Researcher: The target is a YlbF family regulator, with this sequence: MMNGADLYSYLQDKQLELNKALRLAKDRGIDLANAEYAYKKAKAKFIASARLEKVAVTLIRDLAQGDEYIAELRLRRDTAKVLYLNAQEAINVFKLQCRLVESQLKREWQDG

The starting minibinder is: ETAIEKFIEALGEEKAVFFGISADAFKEKALEAVKGMSDEEAFNFFNSEEGKKAVNEIVEELRS

Computed backbone of the complex, before any changes:
């Protein structure tokens, strides 16, 4: 069992880790926005080109879905989304850890 | 650099922040875990329960 000074130092370390997680979440959110923009832009260009070539309208989205370049951008968007959601979950975990350590510190002080 | 390679690198940066492990060490082990898989297969693996367990095992190995 850690004493009060050790618990306080540990809490400060966890707060630093939380700040790093917050910066990471911001970066992942920007990455997701850029990946979504790139995917939507490329998909719109594909659809416009297919319409100019008189591809049947009912088939255009299926063909875009199977296009190798569009598929690559879709995967980049999907991976960026997972990373963003992971960063948000990490923030929630660190917040909980800070509250648990703070609660243990208060218990140690009250029991002493 | 493929989408999955960028994903694994970014995941390693996350684990370095969260668990204090080497991002490069995580990347090396995660790439080995999906060796021979297509990018989509690897992405689906990392989102599966088996893949999440594998990631946790890599993190615990590197923390010890």
């Amino acid at each position: 069992m850690m004493n009060g000074a050790d618990l306080y130092s540990y809490l400060q370390d966890k707060q630093l880790e939380l700040n790093k997680a917050l910066r990471l979440a911001k970066d992942r959110g920007i990455d997701l926005a850029n990946a979504e923009y790139a995917y939507k832009k490329a998909k719109a260009k594909f659809i416009a080109s297919a319409r100019l070539e008189k591809v049947a309208v009912t088939l255009i989205r299926d063909l875009a879905q199977g296009d190798e370049y569009i598929a690559e951008l879709r995967l980049r968007r999907d991976t960026a989304k997972v990373l963003y959601l992971n960063a948000q979950e990490a923030i929630n975990v660190f917040k909980l850890q800070c509250r648990l350590v703070e609660s243990q510190l208060k218990r140690e002080w009250q029991d002493g | 650099e493929t989408a999955i390679e960028k994903f694994i690198e970014a995941l390693g940066e996350e684990k370095a922040v969260f668990f204090g492990i080497s991002a490069d060490a995580f990347k090396e082990k995660a790439l080995e875990a999906v060796k021979g898989m297509s990018d989509e297969e690897a992405f689906n693996f990392f989102n599966s329960e088996e893949g999440k367990k594998a990631v946790n095992e890599i993190v615990e190995e590197l923390r010890s």

Modeller: All structures and effects on binding here come from structure prediction, so they are presumably sensible estimates, but none is a measurement.

Researcher: The first design swaps binder Ala3 to Ser and Phe18 to Val, both in helix 1. Ala3 rests against the target's Leu75 and Arg76, and Phe18 against its Ala90 and Phe94. What happens?

Modeller: It is predicted to bind much more weakly than the start, with no reliable placement on the target. Both swaps plausibly reduce nonpolar contact, but their effects cannot be separated here.

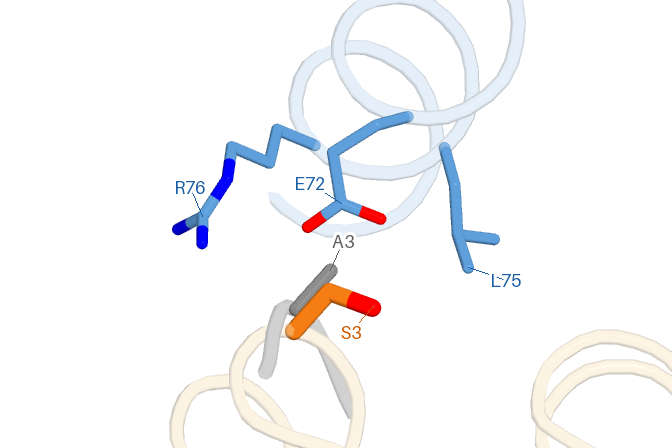
Ala3 to Ser is overlaid on the earlier pose near target Glu72, Leu75 and Arg76, with the old side chain gray, the new one orange and target residues blue. In every panel, a dashed line is a polar contact in that particular model; the text goes by what most predictions agree on, which may be fewer bonds.

Researcher: Back on the starting design, what about Phe43 to Met? This helix 3 ring lies against target Leu75, Asp78, Thr79 and Val82.

Modeller: Predicted affinity is far lower, and the binding geometry becomes uncertain. Methionine is also hydrophobic, but its flexible chain probably cannot replace a broad, flat ring.

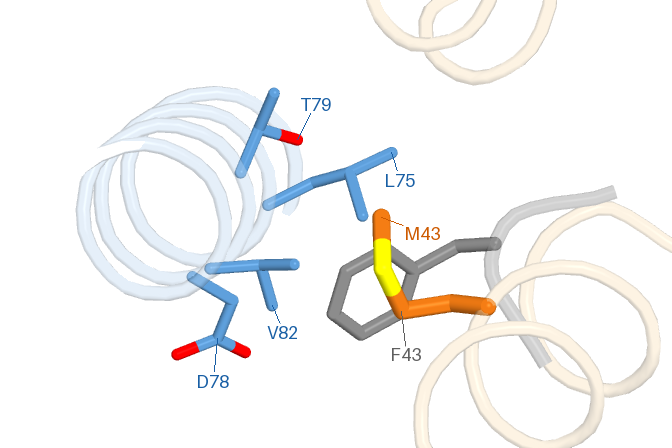
Phe43 to Met is shown with target Leu75, Asp78, Thr79 and Val82.

Researcher: And Thr2 to Lys? The threonine sits in the binder's opening loop and only grazes target Glu72 and Arg76.

Modeller: That design is expected to be a weaker binder, and its position is unresolved. Lysine could be attracted by Glu72 or repelled by Arg76, so the cause is unclear.

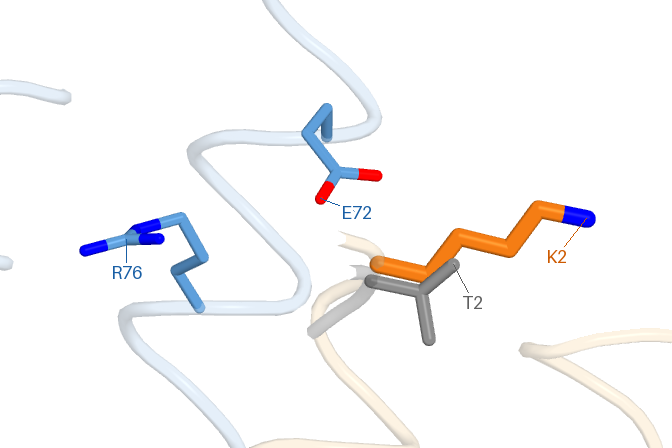
Thr2 to Lys appears beside target Glu72 and Arg76.

Researcher: Binder Glu14, in helix 1, touches target Leu24 and hydrogen-bonds to Asn86. What does Glu14 to Ile do?

Modeller: It is predicted to bind worse, without a trustworthy arrangement of the complex. Isoleucine's side chain cannot make that hydrogen bond, which may account for the loss.

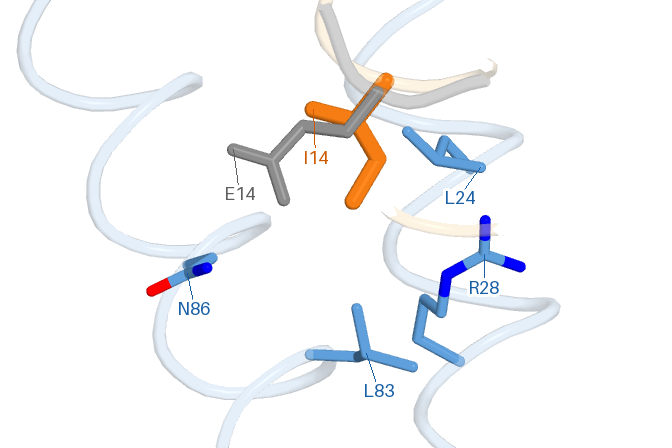
Glu14 to Ile is laid onto the earlier pose among target Leu24, Arg28, Leu83 and Asn86.

Researcher: Suppose Glu14 to Leu comes with Phe18 to Leu, changing the side chains that meet target Leu24 and Asn86, and Ala90 and Phe94, respectively.

Modeller: Predicted affinity falls far below the start, and no dependable binding mode emerges. Losing the polar group, the aromatic ring or both could be responsible.

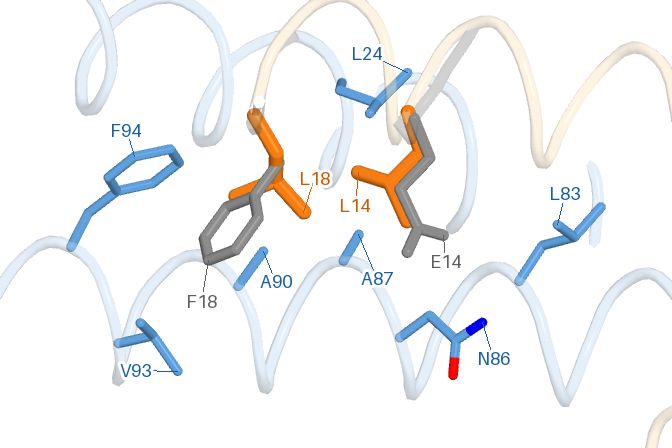
Glu14 to Leu and Phe18 to Leu are superimposed on the earlier pose near target Leu24, Asn86, Ala90 and Phe94.

Researcher: How about Val17 to Leu in binder helix 1, where the valine leans on target Lys20?

Modeller: This design is predicted to bind much more tightly and becomes the current lead. Leu17 still meets Lys20, and its longer reach may suit the hydrocarbon part of that lysine. Elsewhere, binder Ala3 gains a backbone hydrogen bond to target Glu72. Binder Glu14 leaves target Asn86 and takes over the salt bridge to target Arg28 from binder Glu13, so part of the benefit may be indirect.

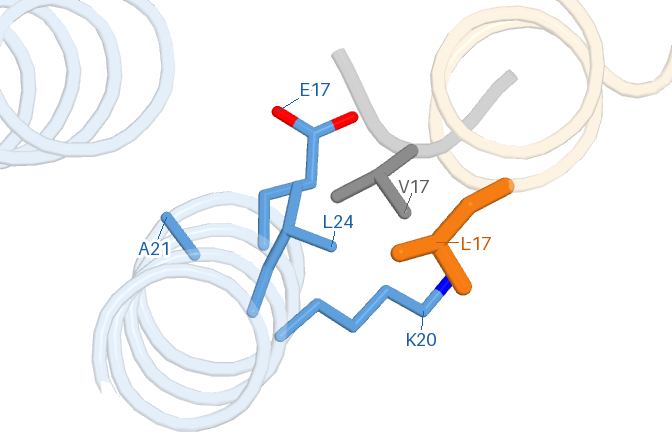
Val17 to Leu is shown with target Glu17, Lys20, Ala21 and Leu24.

Researcher: Keeping Leu17, what about Ala10 to Gly? This helix 1 alanine touches target Leu83 and makes a backbone hydrogen bond to target Arg28.

Modeller: It is predicted to bind far worse than the current lead. The hydrogen bond survives, but the Leu83 contact goes and the binder shifts, losing contacts that include Ala3's bond to target Glu72. In this sequence, the methyl group may help keep the helix seated.

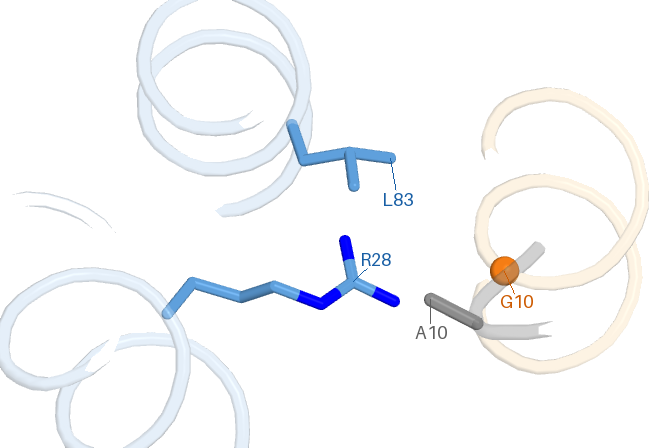
Ala10 to Gly appears with target Arg28 and Leu83.

Researcher: What does Ala3 to Ser do alone? In the current lead, that alanine contacts target Leu75 and Arg76 and has the backbone bond to Glu72.

Modeller: A much weaker binder is expected, with no convincing placement. Serine adds only a hydroxyl, which suggests that a polar group is poorly accommodated beside the leucine and the arginine's hydrocarbon stem.

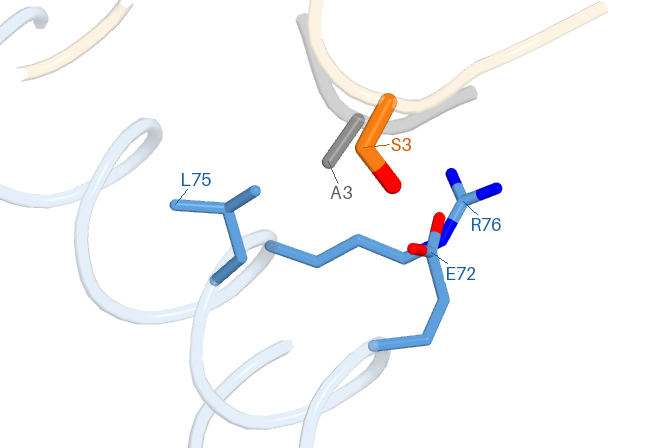
Ala3 to Ser is overlaid on the earlier pose beside target Glu72, Leu75 and Arg76.

Researcher: And Ala3 to Gly at that same patch, together with Phe7 to Val? Phe7 extends from binder helix 1 onto target Thr79, Val82 and Leu83.

Modeller: Predicted affinity is much lower, and the contacts cannot be read reliably. Both swaps remove nonpolar surface and introduce residues less inclined to form a helix, so either could contribute.

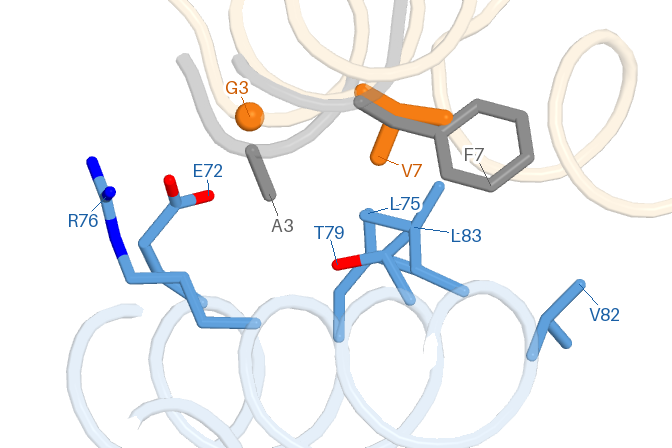
Phe7 to Val and Ala3 to Gly are laid onto the earlier pose near target Leu75, Arg76, Thr79, Val82 and Leu83.

Researcher: Another design pairs Phe7 to Ile with Phe18 to Tyr. Phe7 covers that same surface, while Phe18 now lies against target Lys20, Ala21, Leu24 and Phe94.

Modeller: The pair is predicted to bind far more weakly, leaving the binder's position in doubt. Isoleucine lacks the flat ring, and tyrosine brings a hydroxyl into largely nonpolar surroundings. Either might spoil the fit, but neither is isolated.

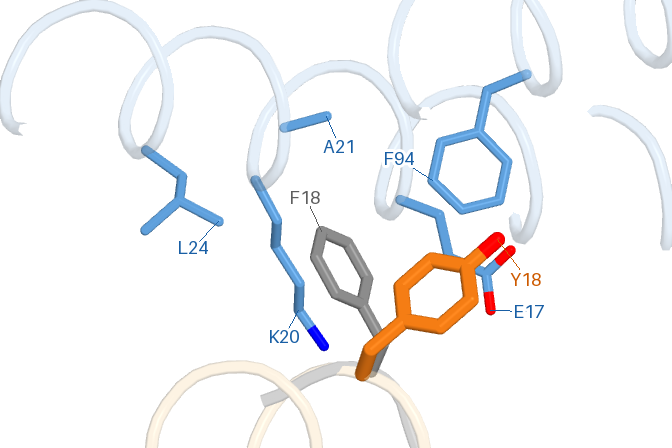
Phe18 to Tyr is superimposed on the earlier pose among target Lys20, Ala21, Leu24 and Phe94.

Researcher: What about Ala3 to Val with Asn47 to Phe? Ala3 sits by target Glu72, Leu75 and Arg76, and Asn47, in binder helix 3, just brushes target Val82.

Modeller: This is expected to be a far weaker binder, with no well-defined complex. The bulky ring may crowd the interface or the valine may fit awkwardly, but there are no reliable contacts to decide between them.

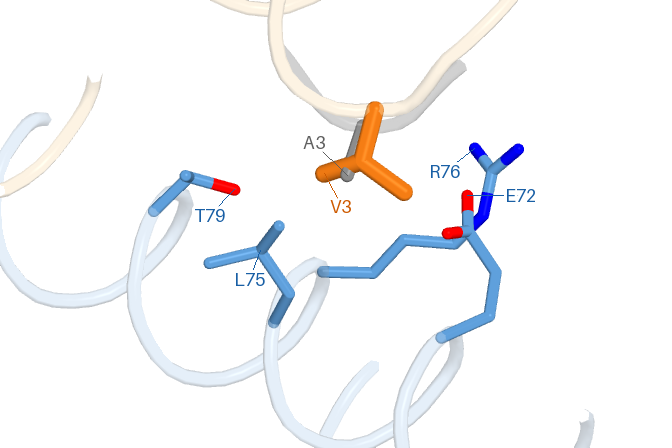
Ala3 to Val is overlaid on the earlier pose near target Glu72, Leu75, Arg76 and Thr79.

Researcher: At the same positions, starting from the same contacts, how do Ala3 to Ile and Asn47 to Gln fare?

Modeller: Predicted affinity is higher, so both join Leu17 in the current lead. Ile3 nestles against target Glu72, Leu75 and Arg76, though without the backbone bond, and Gln47 reaches target Val82. Among other adjustments, binder Glu14 regains its hydrogen bond to target Asn86, while binder Glu1 loses a backbone bond to target Arg76. The longer side chains may fill space better, but neither earns the credit alone.

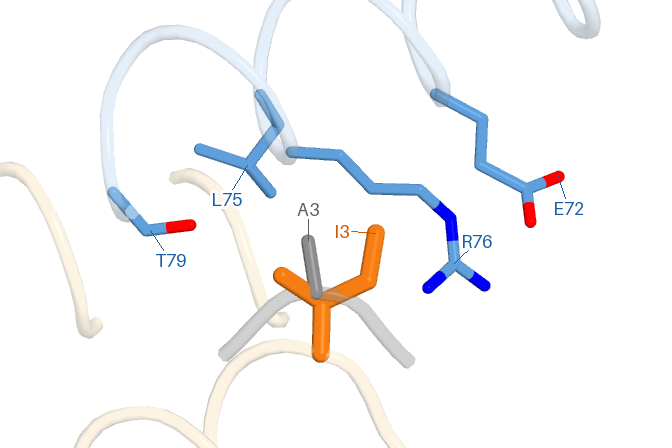
Ala3 to Ile is shown with target Glu72, Leu75, Arg76 and Thr79.

Researcher: From there, what does Phe43 to Tyr do to the ring lying on target Leu75, Asp78, Thr79 and Val82?

Modeller: The design is predicted to bind much worse. Tyrosine touches the same residues, so the contacts do not explain it. One possibility is that its hydroxyl loses water without finding a good hydrogen-bond partner.

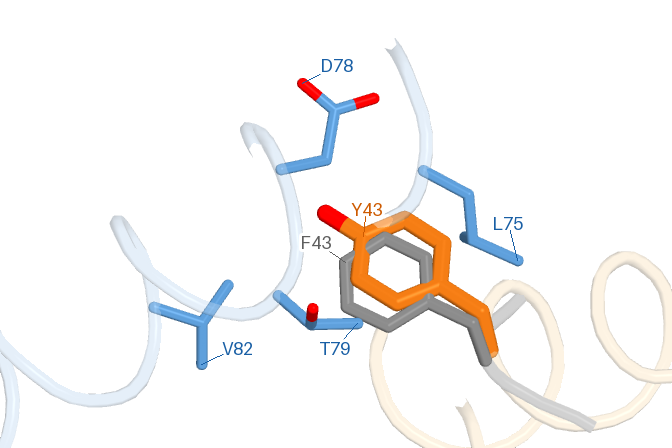
Phe43 to Tyr appears against target Leu75, Asp78, Thr79 and Val82.

Researcher: And Ile3 to Asn, replacing the side chain that meets target Glu72, Leu75 and Arg76?

Modeller: Predicted affinity drops sharply. Asn3 hydrogen-bonds to target Thr79 but gives up the isoleucine's contacts. Together with the serine result, this suggests that nonpolar contact matters more here than an added polar group.

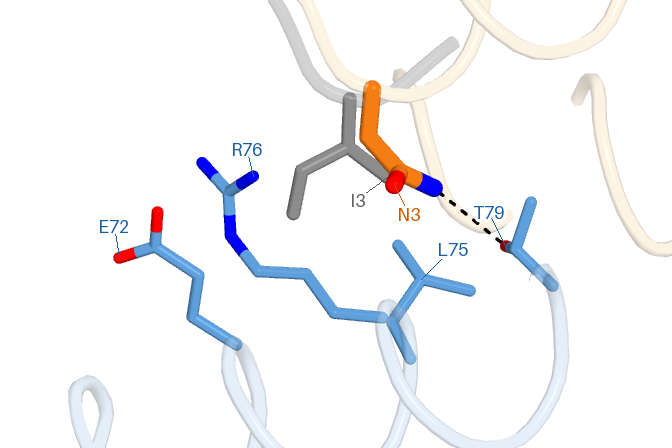
Ile3 to Asn is shown among target Glu72, Leu75, Arg76 and Thr79.

Researcher: What about Ala10 to Gly with Ile3 and Gln47 present? The alanine still touches target Leu83 and bonds through its backbone to target Arg28.

Modeller: This time it is predicted to bind better, and Gly10 enters the current lead. The backbone bond stays and the Leu83 contact goes. Binder Glu13 regains its salt bridge with Arg28, and binder Lys6 is no longer close to the like-charged target Arg76. Those electrostatic gains may outweigh the lost methyl group. The same swap is harmful in the earlier design, so its effect appears to depend on the surrounding sequence.

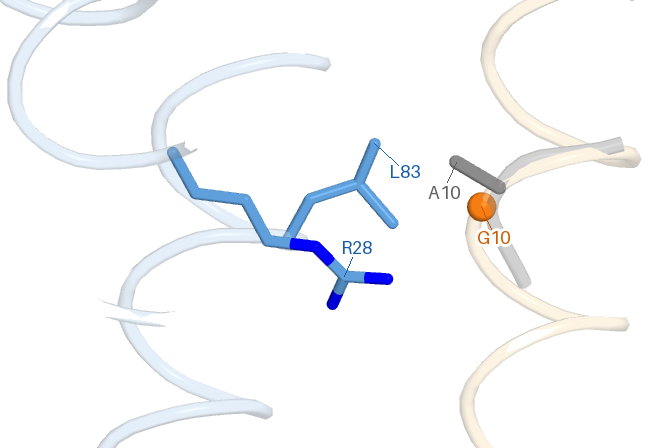
Ala10 to Gly is shown beside target Arg28 and Leu83.

Researcher: Binder Asp39, in helix 3, makes only glancing contact with target Leu75. What does Asp39 to Asn do?

Modeller: Predicted affinity is essentially unchanged, and the current lead keeps Asp39. Asparagine is just as peripheral, so the charge here probably matters little.

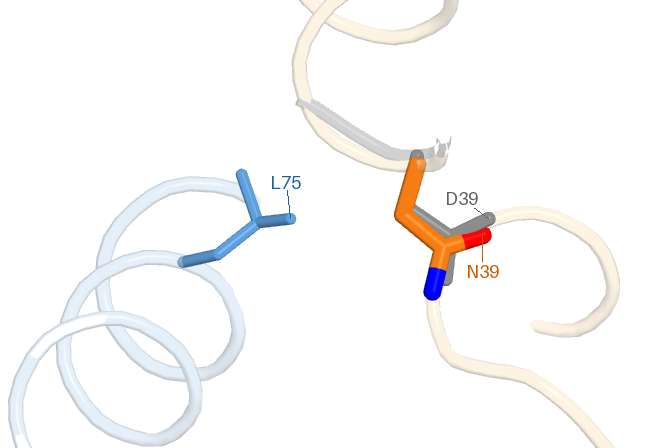
Asp39 to Asn appears near target Leu75.

Researcher: How about Leu11 to Ala with Glu13 to Asp, both in binder helix 1? Leu11 skims target Leu83 and Asn86, and Glu13 has the salt bridge to target Arg28.

Modeller: That design is predicted to bind much more weakly and cannot be placed with confidence. The shorter aspartate may fall short of Arg28, or Leu11 may support the binder's own fold. The pairing leaves both possibilities open.

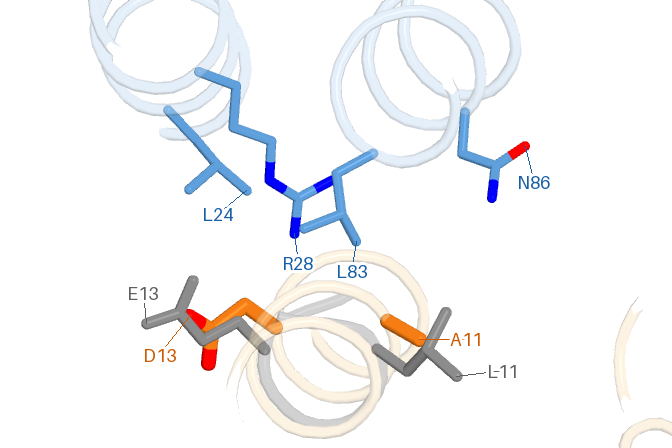
Glu13 to Asp and Leu11 to Ala are shown with target Leu24, Arg28, Leu83 and Asn86.

Researcher: Binder Leu17 now contacts the target's Glu17, Lys20, Ala21 and Phe94. What happens with Leu17 to Asp?

Modeller: A far weaker binder is expected. Asp17 forms a salt bridge with Lys20 but loses the leucine's other contacts. Binder Glu13's bridge to target Arg28 and Ile3's contact with target Glu72 also disappear. The new charge pair apparently cannot repay the lost hydrophobic coverage.

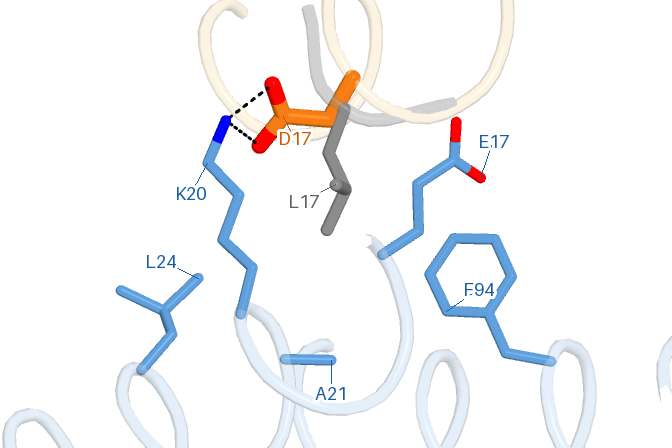
Leu17 to Asp appears among target Glu17, Lys20, Ala21, Leu24 and Phe94.

Researcher: And Gly10 to Gln, where the glycine offers only its backbone bond to target Arg28?

Modeller: It is predicted to bind worse than the current lead. Gln10 keeps the bond and reaches target Leu83, and binder Gln47 picks up contact with target Val82. However, binder Glu13 loses its salt bridge, and Leu17 loses touch with target Glu17 and Ala21. The larger residue may gain local contact at its neighbours' expense.

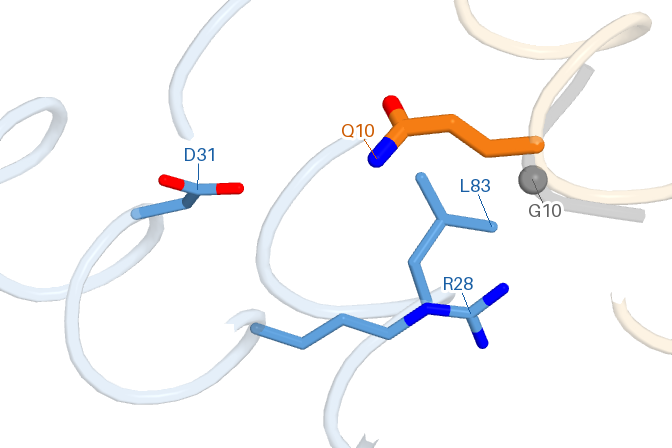
Gly10 to Gln is shown with target Arg28, Asp31 and Leu83.

Researcher: Which design comes out best overall?

Modeller: The one carrying Ala3 to Ile, Ala10 to Gly, Val17 to Leu and Asn47 to Gln. It is predicted to bind far more tightly than the start, with a confidently modelled interface. Its sequence is: ETIIEKFIEGLGEEKALFFGISADAFKEKALEAVKGMSDEEAFNFFQSEEGKKAVNEIVEELRS

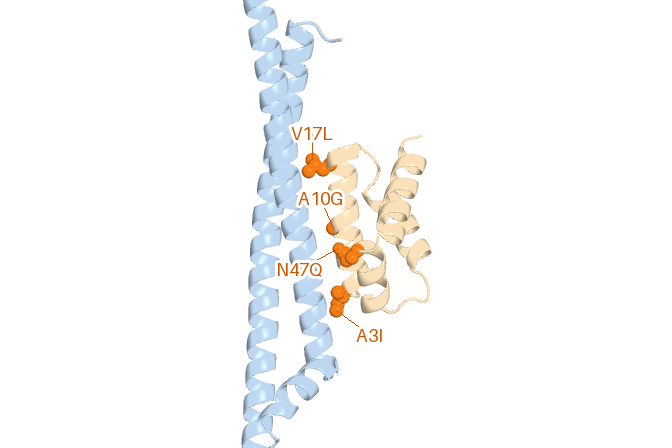
The whole final complex has the target in pale blue and the binder in pale orange, with side chains that differ from the start as orange spheres.

Researcher: So what does this target want from a binder?

Modeller: The predictions favor a closely fitted hydrophobic face on binder helices 1 and 3. Leu17 covers the target patch around Lys20, Ala21 and Phe94, where valine and aspartate do much worse. Phe43 lies across target Leu75, Asp78, Thr79 and Val82, and neither methionine nor tyrosine replaces it. Position 3 favors a nonpolar residue by target Leu75 and Arg76, with isoleucine doing best when accompanied by Gln47. Phe7, on target Thr79, Val82 and Leu83, and Phe18, on target Ala90, Val93 and Phe94, also look worth keeping, though that evidence comes only from paired swaps.

For polar contacts, the predictions favor binder Glu14 bonding to target Asn86, and binder Glu13 and the backbone of position 10 engaging target Arg28. Position 10 is best kept small, as glycine or alanine depending on the rest of the sequence. They argue against shrinking the aromatic side chains, making position 14 hydrophobic, or putting polar groups on the nonpolar face, even when that adds a hydrogen bond or a salt bridge.